Edits to a nanobody modelled against a Limnobacter DUF4878 protein

The target was a DUF4878 domain-containing protein from Limnobacter, possibly a single domain of it. Its site comprised helical segments, a short loop and neighbouring strands. The binder was a 115-residue nanobody, numbered sequentially rather than by an antibody scheme. Nothing here was measured; all structures and outcomes were computed.

Target sequence: MKTHYMAVVLALGLFGCSGAPGDSDVQTALQTTLRTQVQEQMNVMSALGGKSASEAAQAMLGMPKPEDIHIEDMDVSDAQKQENGDYVVKANFTTKVGEKKEKSSAKLTLSKVNGQWKISGMEKL

Starting binder: QVQLQESGGGLVQAGGSLRLSCAASGSRVSNAISTWYRQAPGKQREWVATMNPEGIILYASSVEGRFTLSRDNAKNTVYLQMNSLKPEDTAVYYCNLQENLIQYWGQGTQVTVSS

This is the structural model for those sequences.
Amino acid sequence: MKTHYMAVVLALGLFGCSGAPGDSDVQTALQTTLRTQVQEQMNVMSALGGKSASEAAQAMLGMPKPEDIHIEDMDVSDAQKQENGDYVVKANFTTKVGEKKEKSSAKLTLSKVNGQWKISGMEKL
Amino acid sequence: QVQLQESGGGLVQAGGSLRLSCAASGSRVSNAISTWYRQAPGKQREWVATMNPEGIILYASSVEGRFTLSRDNAKNTVYLQMNSLKPEDTAVYYCNLQENLIQYWGQGTQVTVSS
Repeated sequence: MKTHYMAVVLALGLFGCSGAPGDSDVQTALQTTLRTQVQEQMNVMSALGGKSASEAAQAMLGMPKPEDIHIEDMDVSDAQKQENGDYVVKANFTTKVGEKKEKSSAKLTLSKVNGQWKISGMEKL
Repeated sequence: QVQLQESGGGLVQAGGSLRLSCAASGSRVSNAISTWYRQAPGKQREWVATMNPEGIILYASSVEGRFTLSRDNAKNTVYLQMNSLKPEDTAVYYCNLQENLIQYWGQGTQVTVSS
């Protein structure tokens, strides 16, 4: 009796412990995505006249450098698994750029690509 | 939630003009970095123009002097006035708003410039 319950519980526990991205997963994915997006903007703008023109344009527009972007205090809730295996979550977090901090709420779509969580959708709440 | 609706695209003869509009809801264009991109079939996305919240505007060299970026805060709308259009301006034009590092995209509007 007890031995059968223990085996069933262990098996169910193993299958039930994974799936949804946690706070740390979402924080890392969002920070990487935002940094990548800024880097891509810089790359697209470098067609203006190379790296120096892109950097000057970025500074004039007040755009941050990728390395200055940090996500802090991630709080993920309301995770909903989609038919394609993605997750849609509600996220509350702090965006830090240099010394400036802003609190944000967003609905984020997370896709698992090559074993890593990636943000594939963002919607401000 | 933030939504962007582009409009104003269409077919125009070379040398003509169009004005694109990007109407926003759920975000204030006055608080956002506003960017227009364009993408022609088989080409990489190309930056066109950006305006920051302070009203500083930069243009790609290929459009400077011909295109004018502006906004109307009361209508919560960003505009791209395109003059002296050339066949190479043919593309789908996308509006992008960035607020608190979160980017929002419209669905795009087709601009076709015939020779």

Each mutant was made from, and compared with, the best design so far, termed the reference.

1. The first mutant had methionine in place of Leu58 and glutamate in place of Leu101. Leu58, in CDR2, had touched target Ala57 and Leu61; Leu101, in CDR3, had lain among target Leu34, Pro64, Ile69, Thr95 and Val97. Computationally, it bound far less favorably than the reference. No reliable pose emerged. A charge in that nonpolar pocket was the likelier cause, although the edits were not separated.

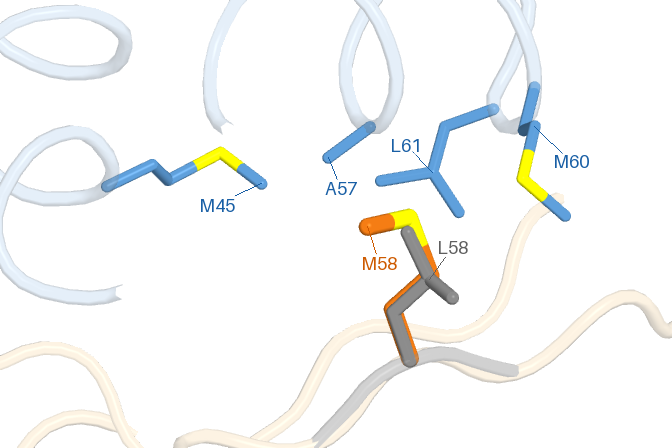
Methionine in place of Leu58, overlaid on the reference pose near target Met45, Ala57, Met60 and Leu61 (old side chain gray, new orange, target blue). In every panel, a dashed line is a polar contact in that particular model; the text follows the consensus of the predictions, so the two can differ.

2. Phenylalanine was put in place of Tyr59, which had no consistent target contact, and threonine in place of Gln103, which had grazed target Gln37 and Gln41. The pair produced looser predicted binding. Phe59 also lacked a partner, Thr103 hydrogen-bonded to target Gln37, and binder Leu58 reached target Met60. These contacts did not explain the decline.

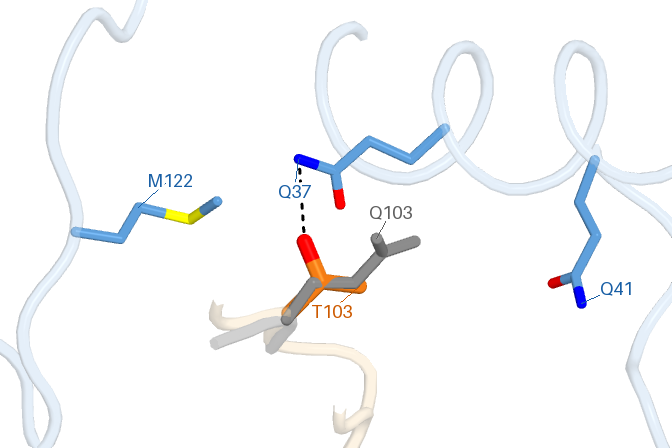
Threonine in place of Gln103, with target Gln37, Gln41 and Met122.

3. This mutant carried proline in place of Leu58, which had contacted target Ala57 and Leu61, and aspartate in place of Glu99, which had formed a salt bridge with target Lys124. The edits were predicted to be detrimental to binding. Asp99 kept the bridge and binder Asn100 gained hydrogen bonds to target Thr95 and Ser104, but Pro58 met only target Ala59. Proline may have distorted the CDR2 backbone.

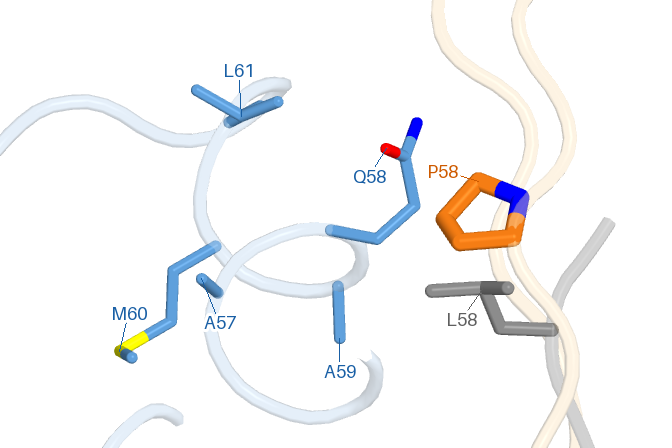
Proline in place of Leu58, with target Ala57 through Leu61.

4. Arginine was introduced in place of the pocket residue Leu101, and glutamine in place of Tyr104, which had rested against target Lys124. The mutant was classified as strongly affinity-reducing in the model. It could not be placed with confidence, suggesting that the pocket suited a positive charge no better than a negative one, though the second edit may have contributed.

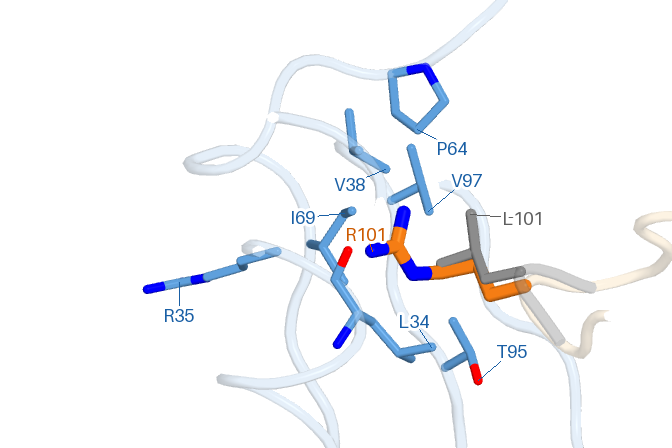
Arginine in place of Leu101, overlaid on the reference pose near target Leu34, Val38, Ile69 and Val97.

5. The sole edit was glutamine in place of Leu101, the side chain surrounded by target Leu34, Pro64, Ile69, Thr95 and Val97. The computed verdict was severely destabilizing for binding. No dependable pose was found, so this position alone could account for such a loss. Even an uncharged amide presumably gave up its water without finding adequate partners in the pocket.

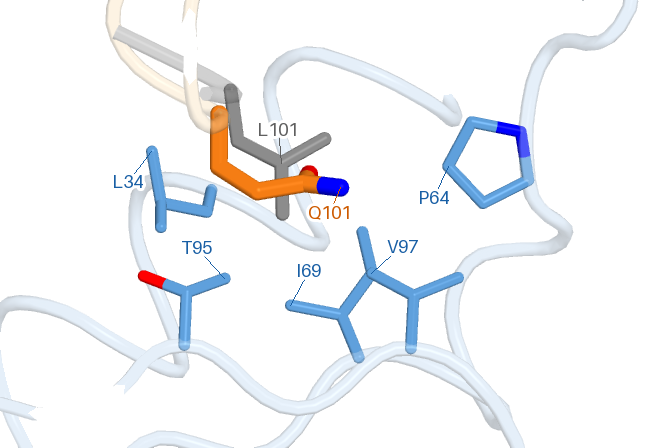
Glutamine in place of Leu101, overlaid on the reference pose near target Leu34, Pro64, Ile69, Thr95 and Val97.

6. Asparagine in place of Leu101, in the same pocket, was combined with phenylalanine in place of Gln103, at the fringe of target Gln37 and Gln41. In the calculation, this binder compared very unfavorably with the reference. Its placement was uncertain, consistent with a second polar amide failing to substitute for leucine; the effect of Phe103 was unresolved.

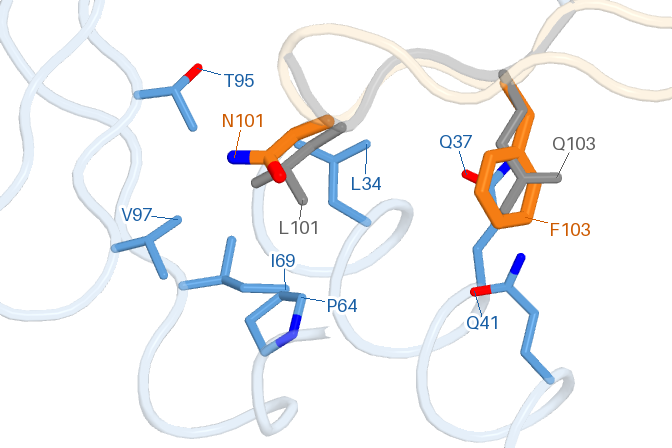
Asparagine in place of Leu101 and phenylalanine in place of Gln103, overlaid on the reference pose near target Leu34, Gln37, Gln41 and Ile69.

7. Alanine was put in place of CDR2 Thr50, which had touched target Leu61. Predicted binding was about equivalent, and the starting design remained the reference. Ala50 still touched that leucine, while binder Ile33 and Leu58 reached target Met63 and Met60, respectively. The threonine hydroxyl thus appeared dispensable.

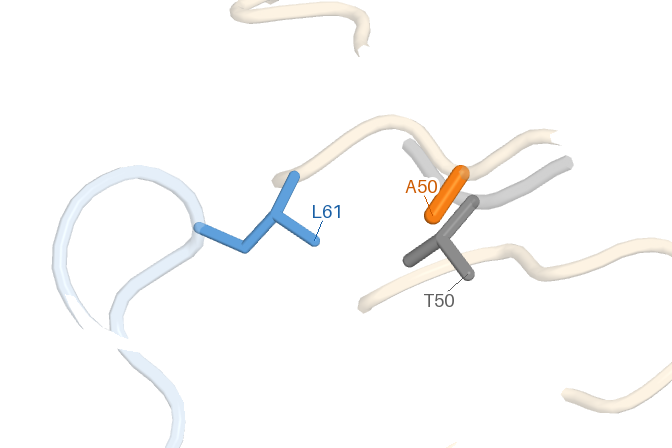
Alanine in place of Thr50, with target Leu61.

8. The edit was tryptophan in place of CDR3 Ile102, whose only partner had been target Met122. It was predicted to benefit binding, and the mutant became the reference. Trp102 spread across target Phe93, Ala106, Met122 and Lys124; binder Ile33 met target Met63, and binder Asn100 met target Glu102. The broad ring probably covered enough strand surface to outweigh losing binder Glu99's salt bridge and the contacts of binder Gln1 and Leu101 with target Glu123 and Leu34.

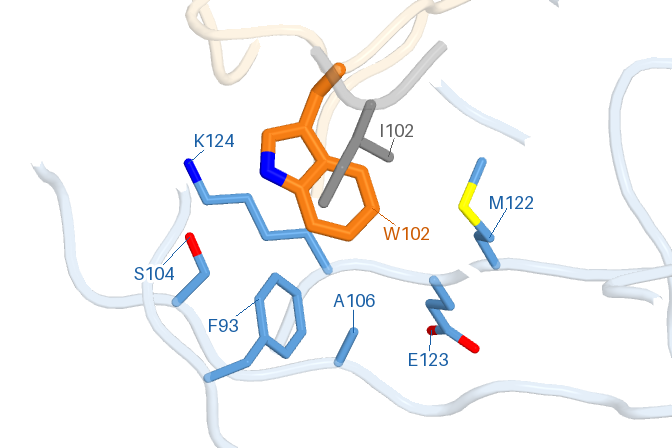
Tryptophan in place of Ile102, with target Phe93, Ser104, Ala106, Met122 and Lys124.

9. Proline in place of Leu58, by then against target Ala57, Met60 and Leu61, was paired with phenylalanine in place of Gln103, still skirting target Gln37 and Gln41. The model classed the pair as sharply affinity-reducing. The binder shifted: Phe103 reached target Leu34 and Gln37, but Pro58 held no steady contact. Binder Thr50 lost its contact with target Leu61, Asn52 its hydrogen bond to that residue's backbone, and Gln98 its bond to target Gln41. Either edit might have pulled CDR2 away.

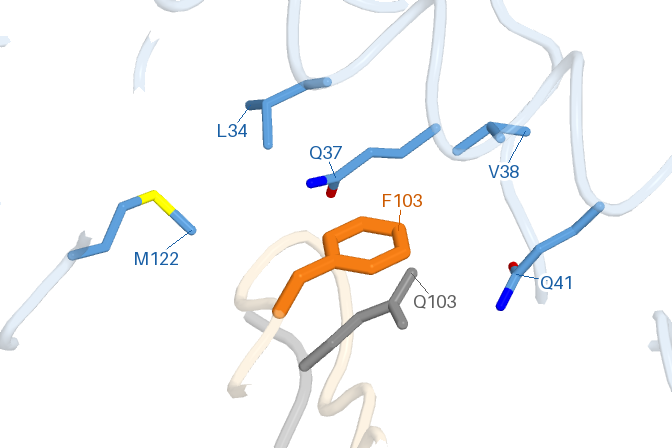
Phenylalanine in place of Gln103, with target Leu34, Gln37, Val38 and Gln41.

10. This mutant had tyrosine in place of CDR1 Ile33, which had touched target Met63, and serine in place of Leu58, which had touched target Ala57, Met60 and Leu61. The predicted verdict was stabilizing for binding, and both edits were carried forward. Tyr33 lay against target Leu61 and Met63 and hydrogen-bonded to the backbone of Leu61 and Gly62, while Ser58 retained only Leu61. Target Leu48 passed from binder Trp47 to Glu46. Tyrosine's combination of ring and hydroxyl plausibly suited this exposed backbone, but neither edit was tested alone.

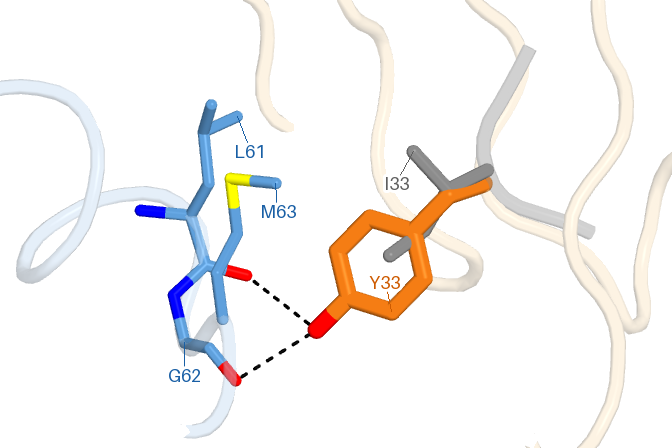
Tyrosine in place of Ile33, with target Leu61, Gly62 and Met63.

11. Phenylalanine was put in place of Tyr33, which had bonded to the backbone of target Leu61 and Gly62, and arginine in place of Leu101, by then touching target Ile69 and Val97. Computationally, binding was far less favorable than for the reference. No credible pose resulted. The charge in the pocket may have sufficed, so the worth of the tyrosine hydroxyl remained unknown.

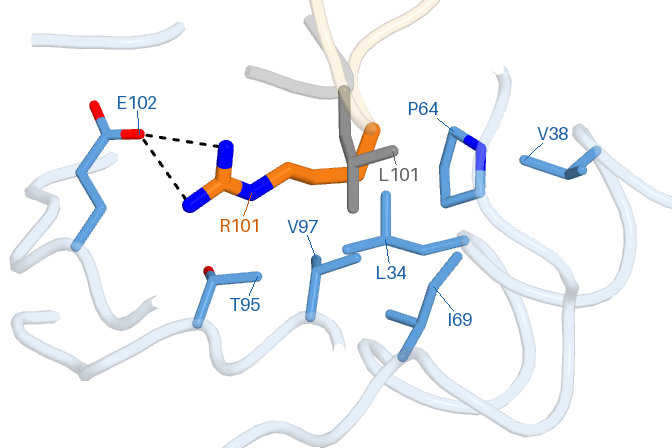
Arginine in place of Leu101, with target Leu34, Val38, Ile69, Val97 and Glu102.

12. The edits were phenylalanine in place of CDR2 Ile56, a neighbour of target Met60, and tyrosine in place of Leu101, a neighbour of target Ile69 and Val97. They produced looser modelled binding. The pose moved, leaving Phe56 on target Gln58. Tyr101 touched target Leu34, Ile69, Thr95 and Val97 and hydrogen-bonded to target Glu102, which binder Asn100 no longer lay against. Despite these added contacts, the bulkier rings may have fitted only by displacing the binder.

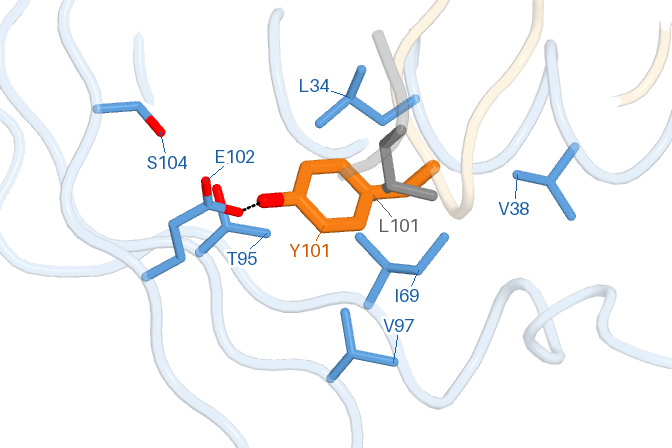
Tyrosine in place of Leu101, with target Leu34, Ile69, Thr95, Val97 and Glu102.

13. Leucine was introduced in place of Asn100, which had hydrogen-bonded to target Glu102, and proline in place of Leu101, which had touched target Ile69 and Val97. The pair was predicted to be highly beneficial for binding and defined a new reference. Leu100 took over target Ile69 and Val97 and added Val38, while Pro101 settled against target Leu34, Phe93 and Thr95. Binder Trp102 exchanged target Glu123 for Ser104. Two nonpolar residues apparently filled the pocket better than one, and proline may have stiffened the loop; their separate contributions were unknown.

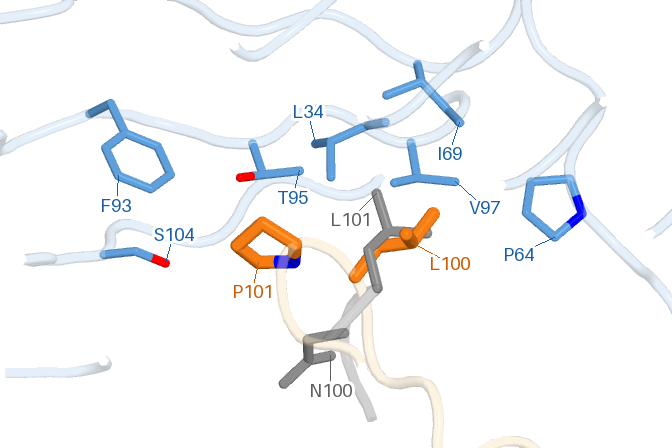
Leucine in place of Asn100 and proline in place of Leu101, with target Leu34, Ile69, Phe93, Thr95 and Val97.

14. This mutant bore asparagine in place of Ile56, which had contacted target Met60, and phenylalanine in place of Leu100, which had contacted target Val38, Ile69 and Val97. Its predicted classification was affinity-reducing. Phe100 kept those partners and added target Pro64, but Asn56 only brushed target Met60 and Leu61, and binder Gln98 lost its hydrogen bond to target Gln41. Crowding in the pocket or weaker nonpolar contact at CDR2 could have been responsible.

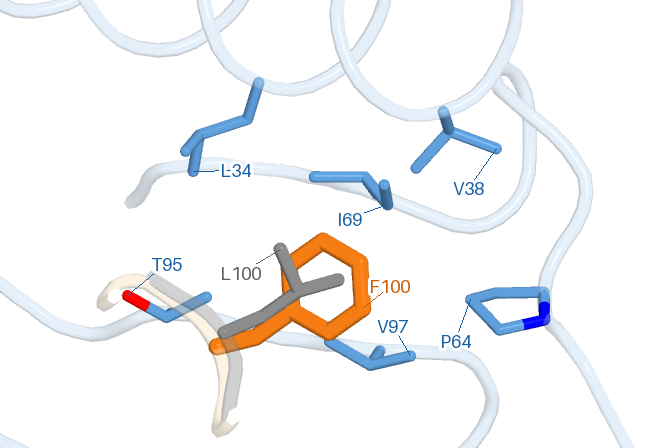
Phenylalanine in place of Leu100, with target Val38, Pro64, Ile69 and Val97.

15. Aspartate was put in place of Tyr33, the partner of target Leu61, Gly62 and Met63, and proline in place of Leu100, the partner of target Val38, Ile69 and Val97. The computed verdict was strongly destabilizing for binding. The model gave no trustworthy arrangement. A carboxylate cannot ordinarily donate hydrogen bonds to backbone carbonyls, and consecutive prolines may have misshaped CDR3; either could explain the result.

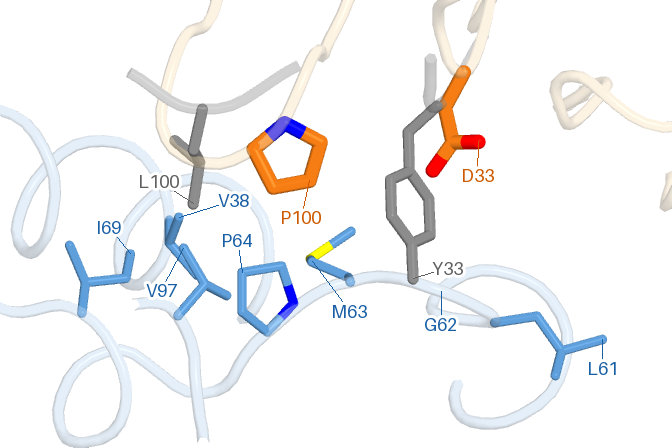
Aspartate in place of Tyr33 and proline in place of Leu100, with target Val38, Leu61, Gly62, Met63, Ile69 and Val97.

16. Valine in place of Asn52, which had hydrogen-bonded to the target Leu61 backbone, accompanied phenylalanine in place of Trp102, which had covered target Ser104, Ala106, Met122 and Lys124. This binder was computed to bind much less favorably than the reference. Phe102 kept all four partners, whereas Val52 merely skimmed target Gly62. Binder Tyr33 lost target Leu61, and binder Trp47 lost target Val44. This pattern pointed to the missing asparagine bond, although the smaller ring could also have mattered.

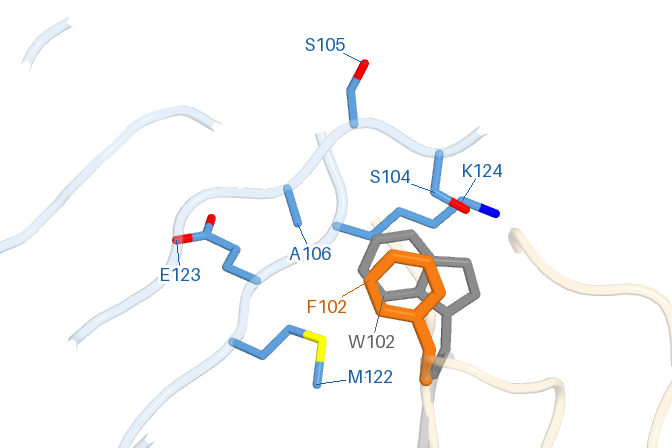
Phenylalanine in place of Trp102, with target Ser104, Ala106, Met122 and Lys124.

The best design overall was mutant 13, predicted to bind far better than the start, with a confidently modelled interface. It carried Tyr33, Ser58, Leu100, Pro101 and Trp102.

Final binder: QVQLQESGGGLVQAGGSLRLSCAASGSRVSNAYSTWYRQAPGKQREWVATMNPEGIISYASSVEGRFTLSRDNAKNTVYLQMNSLKPEDTAVYYCNLQELPWQYWGQGTQVTVSS

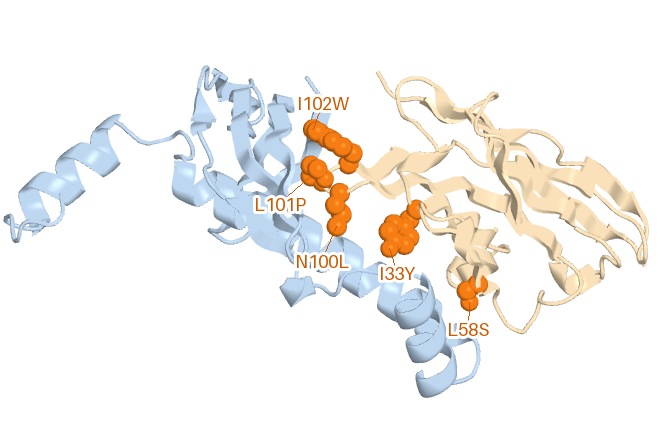
The final complex, with the target pale blue, the binder pale orange and side chains differing from the start as orange spheres.

The predictions favored a nonpolar CDR3 tip: leucine at binder position 100 and proline at 101 in the pocket lined by target Leu34, Val38, Ile69, Phe93, Thr95 and Val97, with tryptophan at 102 over the strands around target Met122. At the target's Leu61–Met63 stretch, they favored hydrogen bonding to the backbone from binder Tyr33 and Asn52, with small side chains tolerated at 50 and 58. Binder Ile56 on target Met60, framework Tyr37 and Trp47 on target Val44, and hydrogen bonds from binder Gln98 and Gln103 to target Gln41 supported the interface, whereas the Glu99 salt bridge appeared expendable. Charged or amide side chains at binder position 101 were the clearest things to avoid. Proline at 58 or 100, aromatic rings at 100 or 101, aspartate at 33 and valine at 52 were also disfavored, though each was seen only alongside another edit.